# Mutating a minibinder against a Thermocladium Roadblock/LAMTOR2 protein

The target is a Roadblock/LAMTOR2 domain-containing protein from Thermocladium.

Target sequence: MAVSAKLDAVLDGLLRDLGGDGIGAILVRRDGLPVAQRFPPNIDTKTVAALSMLAAGALRRLGTDSKLGDLEYALIHYTGYMAYLDYVTPDIALVTVVNRNANLGLLLLLADQYINQIKQAMSIQ

Starting binder sequence: SEELRRTVAELRRRLGTVLRKSNSDYENAKAVRRELLPIFAEYRAKLEAMYPRADPQDRRTIEGTFRLIRKIADLYPWLIAAAQ

The predicted pose of the binder on its target:
């Protein structure tokens, strides 16, 4: 199975295990280019990828310039949804969007599980 | 190692069981936290014991598992403070 098909399957699995609370997910490079994505067709994934990584860059700079440390992950509450950003590598992030009522502990557990599967699919140790 | 793989899988299964009980209710969150703490303590101890003899790949796995535990634990500190 090609790497791109494996990554698609991983995102499908993540959203399935989140049940009705999983809205979408995108695997994105630090430079803003999407690697894989699963969002409803009305969502502009290129914009999500670019803006997510621009925001992550600002958060990283806040941490380093203010001596708070390195950015590890971000959980962002919007009025309609929550977004969870975590890193697969320093240069690749997984962004998962869920309903406001999603089980956050379960989200963190599942995202970690699927990030490990992403690493395996990309042959990263 | 196979021992590490089984330990991590067991931890994830036990965390999943407890976390699936979680909701936004304050008393539920306290109960969930109460169940999580001994699991965290047990598996931190097991993983710490494995770490010195682990090869580099297993050490990365252990470190990732510590990060997971910390992230989940961080979800509940504010609930503990509010309960006081």
């Amino acid at each position: 199975m090609a790497v791109s098909a494996k990554l698609d399957a991983v995102l499908d699995g993540l959203l399935r295990d989140l049940g009705g609370d999983g809205i979408g997910a995108i695997l994105v490079r630090r430079d803003g280019l999407p690697v894989a994505q699963r969002f409803p067709p009305n969502i502009d994934t290129k914009t999500v990828a670019a803006l997510s990584m621009l925001a992550a860059g600002a958060l990283r700079r806040l941490g380093t310039d203010s001596k708070l440390g390195d950015l590890e992950y971000a959980l962002i509450h919007y009025t309609g949804y929550m977004a969870y950003l975590d890193y697969v590598t320093p240069d690749i992030a997984l962004v998962t969007v869920v309903n406001r009522n999603a089980n956050l502990g379960l989200l963190l557990l599942l995202a970690d599980q699927y990030i490990n599967q992403i690493k395996q699919a990309m042959s990263i140790q | 190692s196979e021992e590490l793989r089984r330990t991590v899988a067991e931890l994830r299964r036990r965390l999943g069981t407890v976390l699936r009980k979680s909701n936004s209710d304050y008393e539920n969150a306290k109960a969930v936290r109460r169940e999580l703490l001994p699991i965290f303590a047990e598996y931190r101890a097991k993983l710490e014991a494995m770490y010195p003899r682990a090869d580099p790949q297993d050490r990365r796995t252990i470190e990732g598992t510590f990060r997971l535990i910390r992230k989940i634990a961080d979800l509940y500190p504010w609930l503990i403070a509010a309960a006081q």

Every structure and outcome here is a computed prediction, and none has been measured.

## The helices behind the binding face

Would F40I with I69M hurt the binder's grip on the target? No, the pair is predicted to improve it. Binder positions 40, in helix 2, and 69, in helix 3, make no lasting target contact before or after, and binder R12 stops resting against target L109. The helices may fit together better, though neither mutation can be credited alone. This mutant becomes the parent sequence, on which further mutations are made.

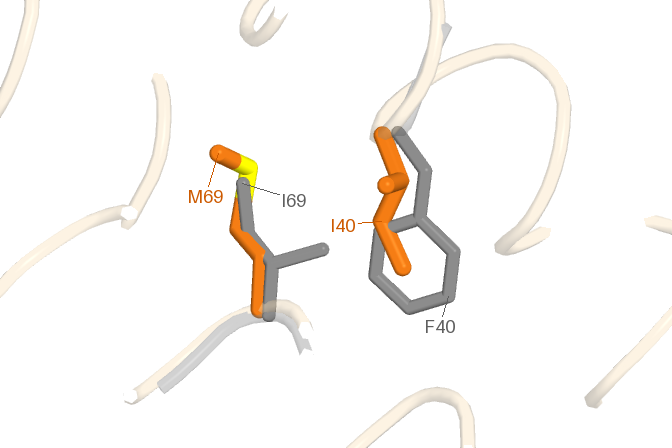
F40I and I69M, with old side chains gray and new ones orange; target residues, blue in close-ups, are too distant to appear. Here and below, any dashes link polar atoms that lie close in one sampled model; the text follows the consensus of the predictions, so the two can differ.

Is L37N likely to harm the interaction? Yes, predicted binding weakens, so the parent sequence stays. Neither residue at this helix 2 position engages the target. Asparagine is more polar than leucine and less suited to a helix, so it may unsettle the binder's fold.

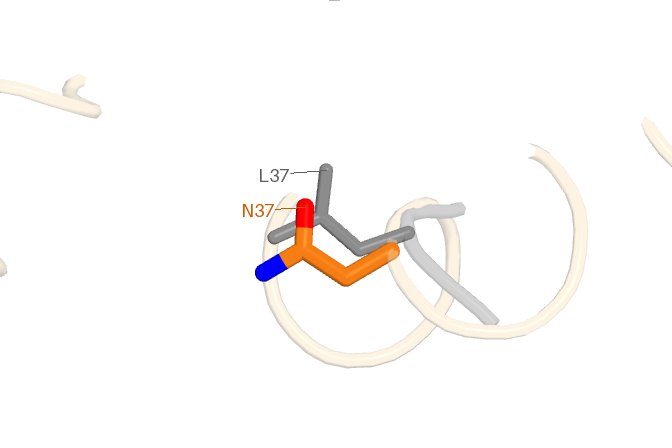
L37N, with no target residue near enough to draw.

Is L19M with K71M positive, negative or null for affinity? Strongly negative, by prediction, and both are dropped. In helix 1, M19 keeps leucine's backbone hydrogen bond to target N103 and its packing against G105 and L109. In helix 3, M71 lies against target Y73, Y84 and L108, but lacks lysine's hydrogen bond to Y84 and salt bridge to D86. Those losses need not be the cause, since either methionine could simply fit poorly.

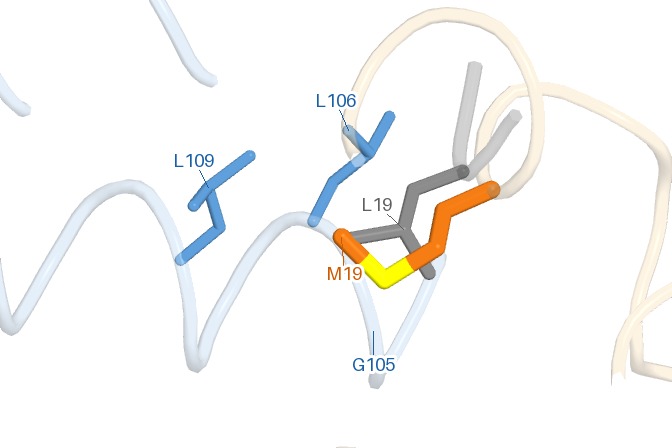
L19M beside target G105, L106 and L109.

Would P38A loosen the binder's hold? Yes, modelled binding is far weaker, so proline stays. This helix 2 position has no stable target contact with either side chain, and binder R12 regains its packing against target L109. The contacts do not explain the loss; proline may shape helix 2 in a way the fold needs.

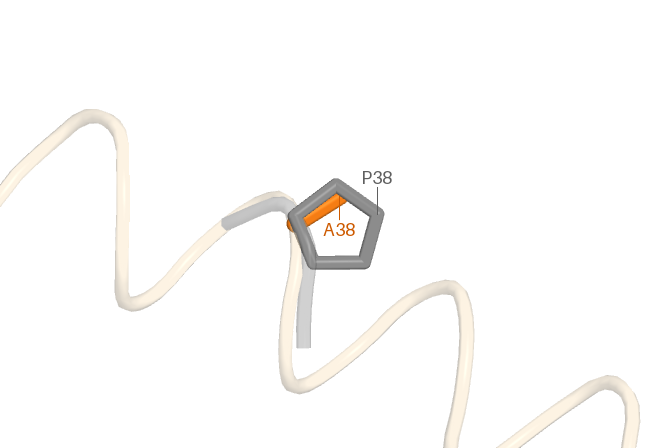
P38A, with no target residue close enough to show.

Should we expect A29L to hurt the interaction? No, it is predicted to help. Both alanine and leucine at this helix 2 site stay clear of the target, while binder I72 loses contact with target L109. The larger hydrophobic side chain may fill space within the binder. A29L joins F40I and I69M in the parent sequence.

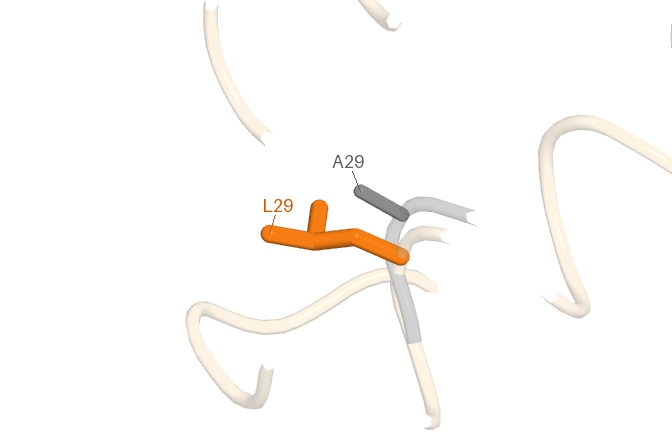
A29L, with no target residue within drawing range.

## Helix 3 and the target surface around L108

How does binder L75Y rate for affinity: positive, negative or null? Negative, in the prediction, so leucine stays. The helix 3 leucine nestles against target L104 and L108, whereas tyrosine keeps L108 and trades L104 for the target's own L75. This patch of leucines seems to suit an aliphatic side chain better than a large ring with a polar tip.

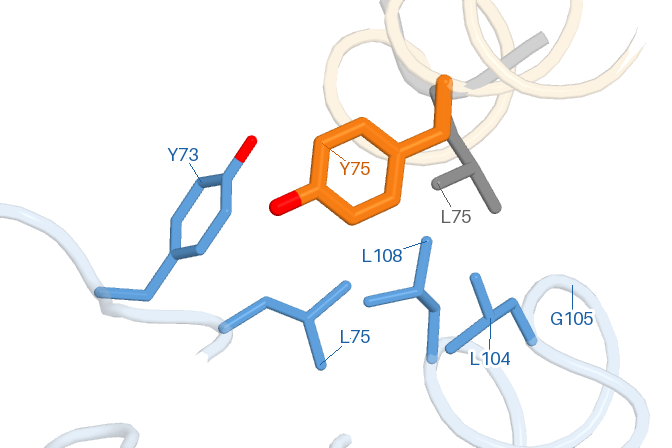
Binder L75Y among target Y73, L75, L104, G105 and L108.

Would binder K71Y with L75P weaken the grip? Yes, the predicted loss is large, and neither is kept. Y71 meets target E72 and Y73 but gives up the polar bonds to Y84 and D86, and P75 retains only target L104. Binder I72 also shifts from target L108 to L109. Proline may distort helix 3 as well as shrinking the contact, though its share cannot be separated from tyrosine's.

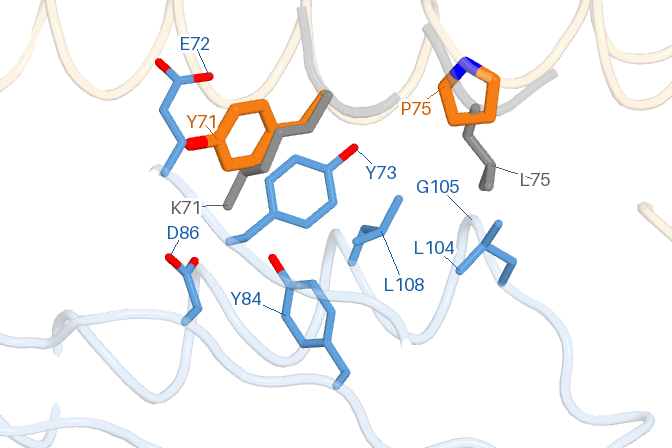
K71Y and L75P with target E72, Y73, Y84, D86, L104, G105 and L108.

Is S22D with L68I likely to do harm? Yes, computed binding falls, and the pair is discarded. In the binder's loop, D22 loses serine's faint contact with target N103, although neighbouring binder N23 gains a hydrogen bond to it. In helix 3, I68 keeps target L109 and D112 and adds L108. Extra contacts do not guarantee improvement: the new charge or isoleucine's branching may cost more than they return.

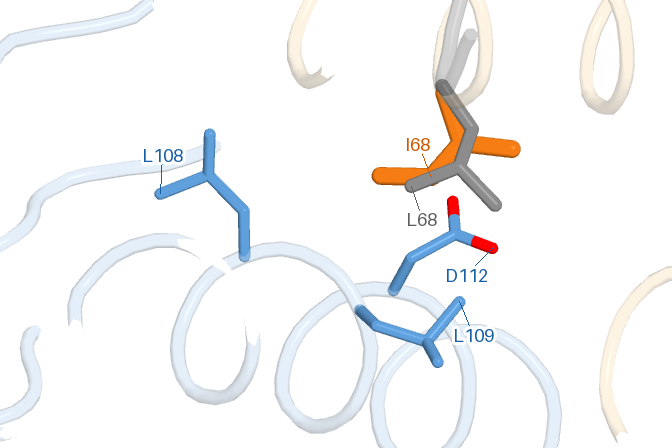
L68I against target L108, L109 and D112.

Would you rate R67K with L68K positive, negative or null? Negative is the prediction, so the parent sequence stands. In helix 3, R67's salt bridge to target D86 gives way to a glancing contact with E72. Binder K68 leaves target L109 and forms a salt bridge with D112, while binder R12 loses its own bridge to that aspartate. Lysine may therefore just displace an existing partner, at the price of hydrophobic packing.

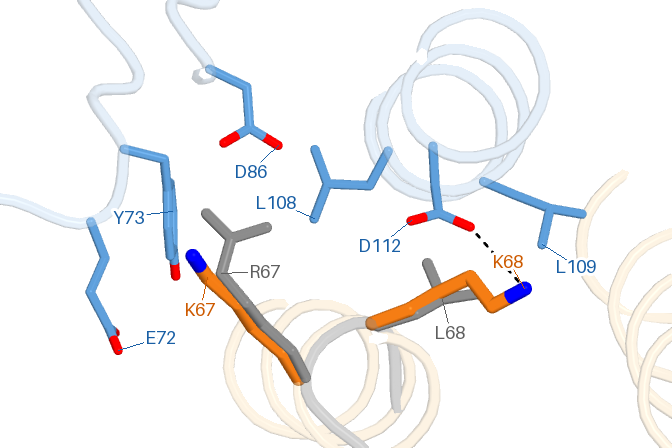
R67K and L68K with target E72, Y73, D86, L108, L109 and D112.

## The leucine patch and its polar border

Would L15I hurt the binder's grip? No, predicted binding holds steady, and the parent sequence keeps leucine. Both side chains reach from helix 1 to target L109, which suggests that either hydrophobic shape serves here.

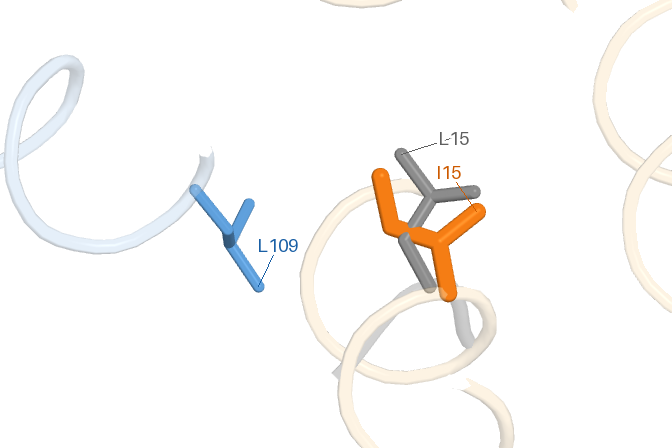
L15I next to target L109.

Is W78Y likely to damage the interaction? No, it is expected to stay about the same, and the mutation is not adopted. Tryptophan has no persistent target contact from this helix 3 site, whereas tyrosine leans against target H77 and hydrogen bonds to it. That bond may do little more than replace one to water.

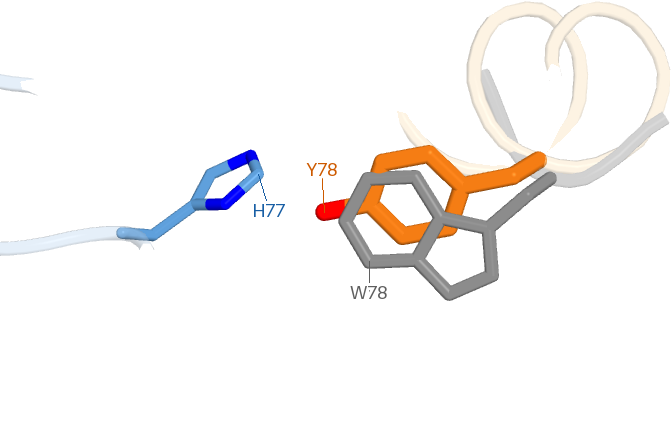
W78Y beside target H77.

Is K71I positive, negative or null for affinity? Null, as modelled, and lysine remains. Isoleucine keeps target Y73 and gains L108, while the hydrogen bond to Y84 and salt bridge to D86 disappear. Nearby, binder R67 gains a salt bridge to target E72. Lysine's polar bonds thus look replaceable, perhaps because the new contacts compensate, so losing them is unlikely to explain the earlier double mutants by itself.

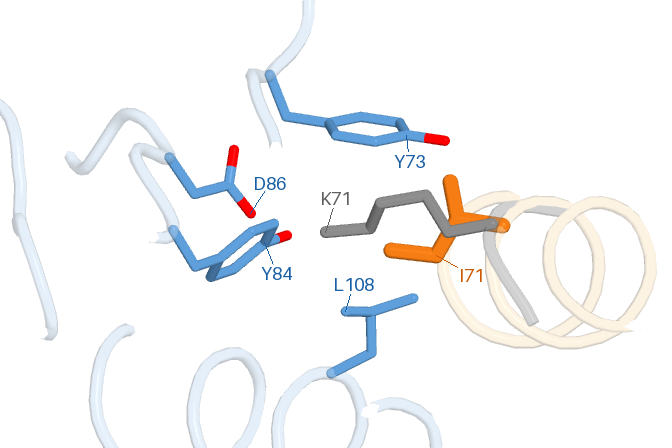
K71I among target Y73, Y84, D86 and L108.

Would S22N with R70I weaken the binder's hold? Yes, predicted binding drops, and both are left behind. The loop's N22 improves on serine's faint touch, meeting target N103 closely and hydrogen bonding to it. In helix 3, however, I70 cannot replace arginine's salt bridge to target E72. The lost charge pair is a plausible cause, though this mutant does not isolate it.

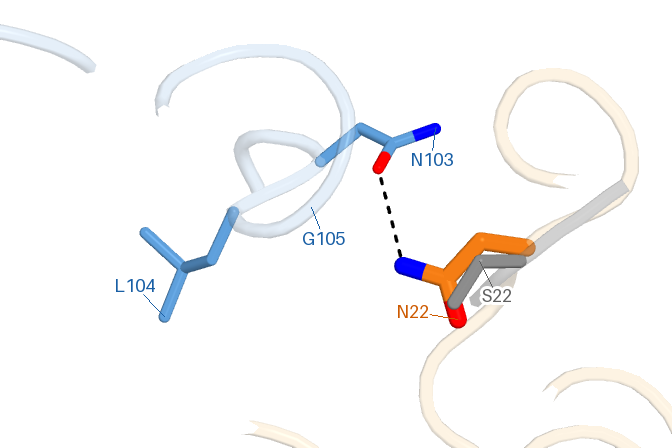
S22N near target N103, L104 and G105.

Should R67K with I72Y be expected to hurt? Yes, the modelled interaction is weaker, so neither is carried forward. K67 again loses the bridge to target D86. Further along helix 3, Y72 keeps isoleucine's contact with target L108, adds G105, and hydrogen bonds to the backbone of G105 and L109. Binder L75 meanwhile loses target L108, hinting that the bulky ring disturbs its neighbour, but either mutation could be responsible.

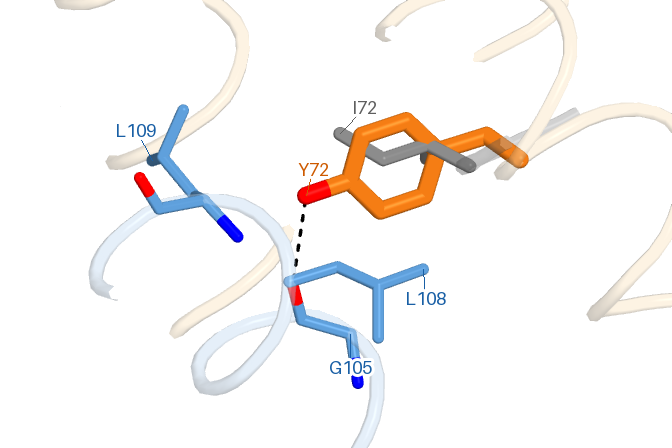
I72Y with target G105, L108 and L109.

## Helix 3 and the target's acidic residues

How does R60A with R67M rate: positive, negative or null? Null, by prediction, leaving the parent sequence unchanged. Alanine removes only a marginal contact between helix 3 and target Q125, to which binder Q57 now hydrogen bonds. M67 exchanges the salt bridge with target D86 for packing against E72. That bridge appears dispensable, at least in this pairing.

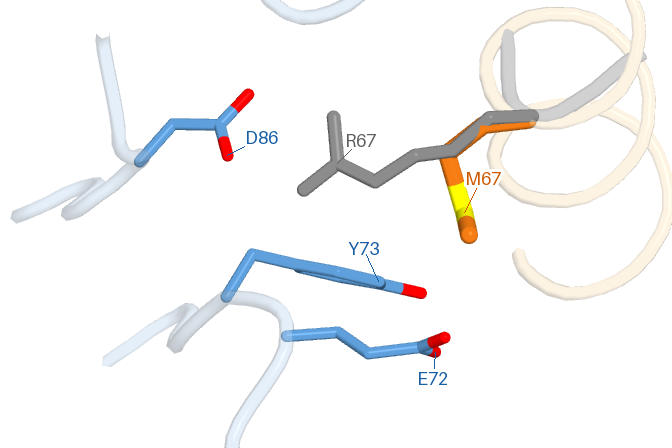
R67M beside target E72, Y73 and D86.

Would L68V loosen the grip? No, computed binding is about level, and leucine is retained. The shorter valine still touches target D112 but no longer reaches L109. Small gains elsewhere, including binder L19 against target L106 and binder R12 against target Q113, may offset the loss.

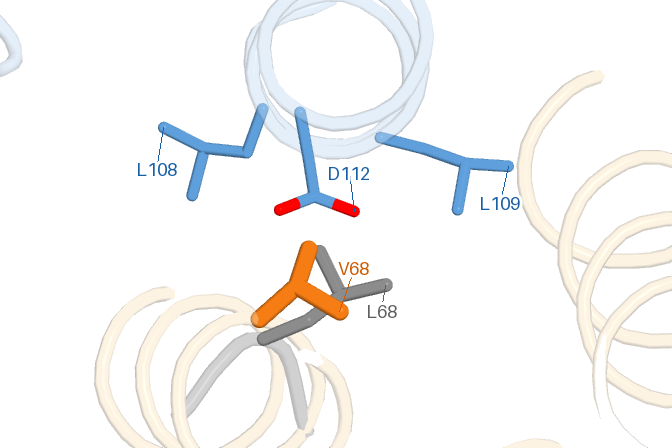
L68V with target L108, L109 and D112.

Is R70W likely to harm the interaction? Yes, binding is predicted to weaken, so arginine stays. Tryptophan loses the salt bridge to target E72 and finds no stable contact in return. As a lone mutation, it gives firmer grounds to infer that this glutamate favors a positive partner at binder position 70.

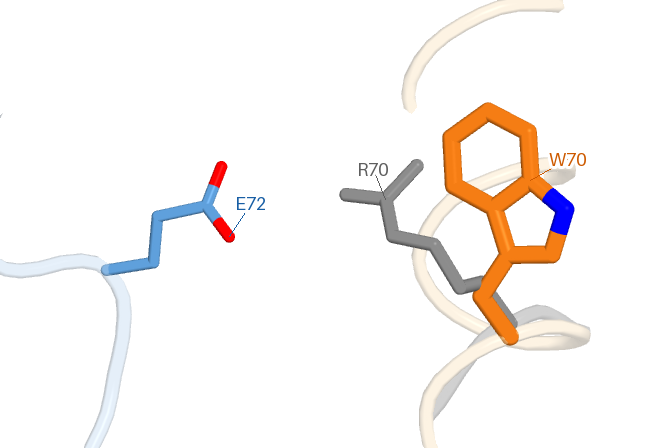
R70W near target E72.

Is P77V positive, negative or null for affinity? Null is the expected effect, and proline is kept. Neither residue engages the target from this helix 3 site, and the fold appears to accommodate both.

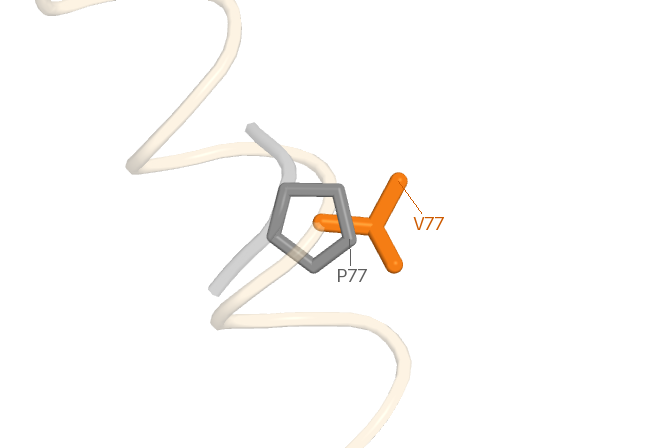
P77V, with no target residue close enough to draw.

## The whole interface

The best design carries F40I, I69M and A29L. It is predicted to bind far better than the starting binder, and its interface is modelled with confidence.

Final binder sequence: SEELRRTVAELRRRLGTVLRKSNSDYENLKAVRRELLPIIAEYRAKLEAMYPRADPQDRRTIEGTFRLMRKIADLYPWLIAAAQ

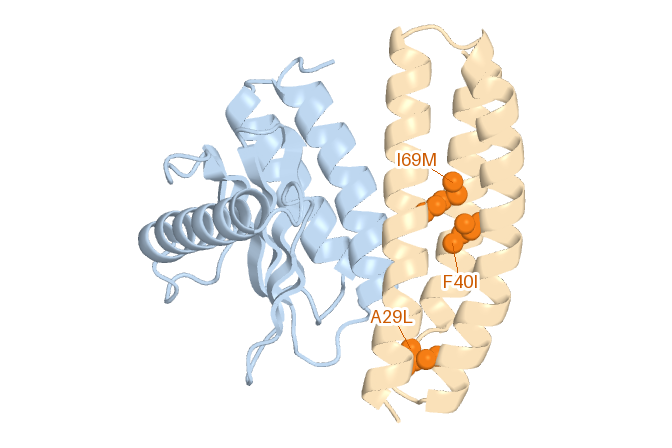
The final complex, with the target pale blue, the binder pale orange and side chains that differ from the start as orange spheres.

The predictions favor aliphatic side chains over the target's leucine-rich helix: binder L15, L19 and L68 on target L109, binder I72 on target L108, and binder L75 on target L104 and L108. Isoleucine is tolerated at binder position 15, and valine at 68. Around this patch, binder R20 rests on target L106, binder R12 pairs with target D112, and binder R70 pairs with target E72, the charge pair with the clearest support. Binder position 71 accepts lysine or isoleucine against target Y73, and the bridges to target D86 seem individually replaceable.

In the binder, the predictions disfavor tyrosine at 75, tryptophan at 70, asparagine at 37 and especially alanine at 38. Paired mutations also suggest caution with proline at 75, lysine or isoleucine at 68, tyrosine at 72, and methionines at 19 and 71. All the predicted gains come from residues without lasting target contact, so the favored binder keeps its binding face and supports it with hydrophobic side chains: leucine at 29, and isoleucine at 40 together with methionine at 69.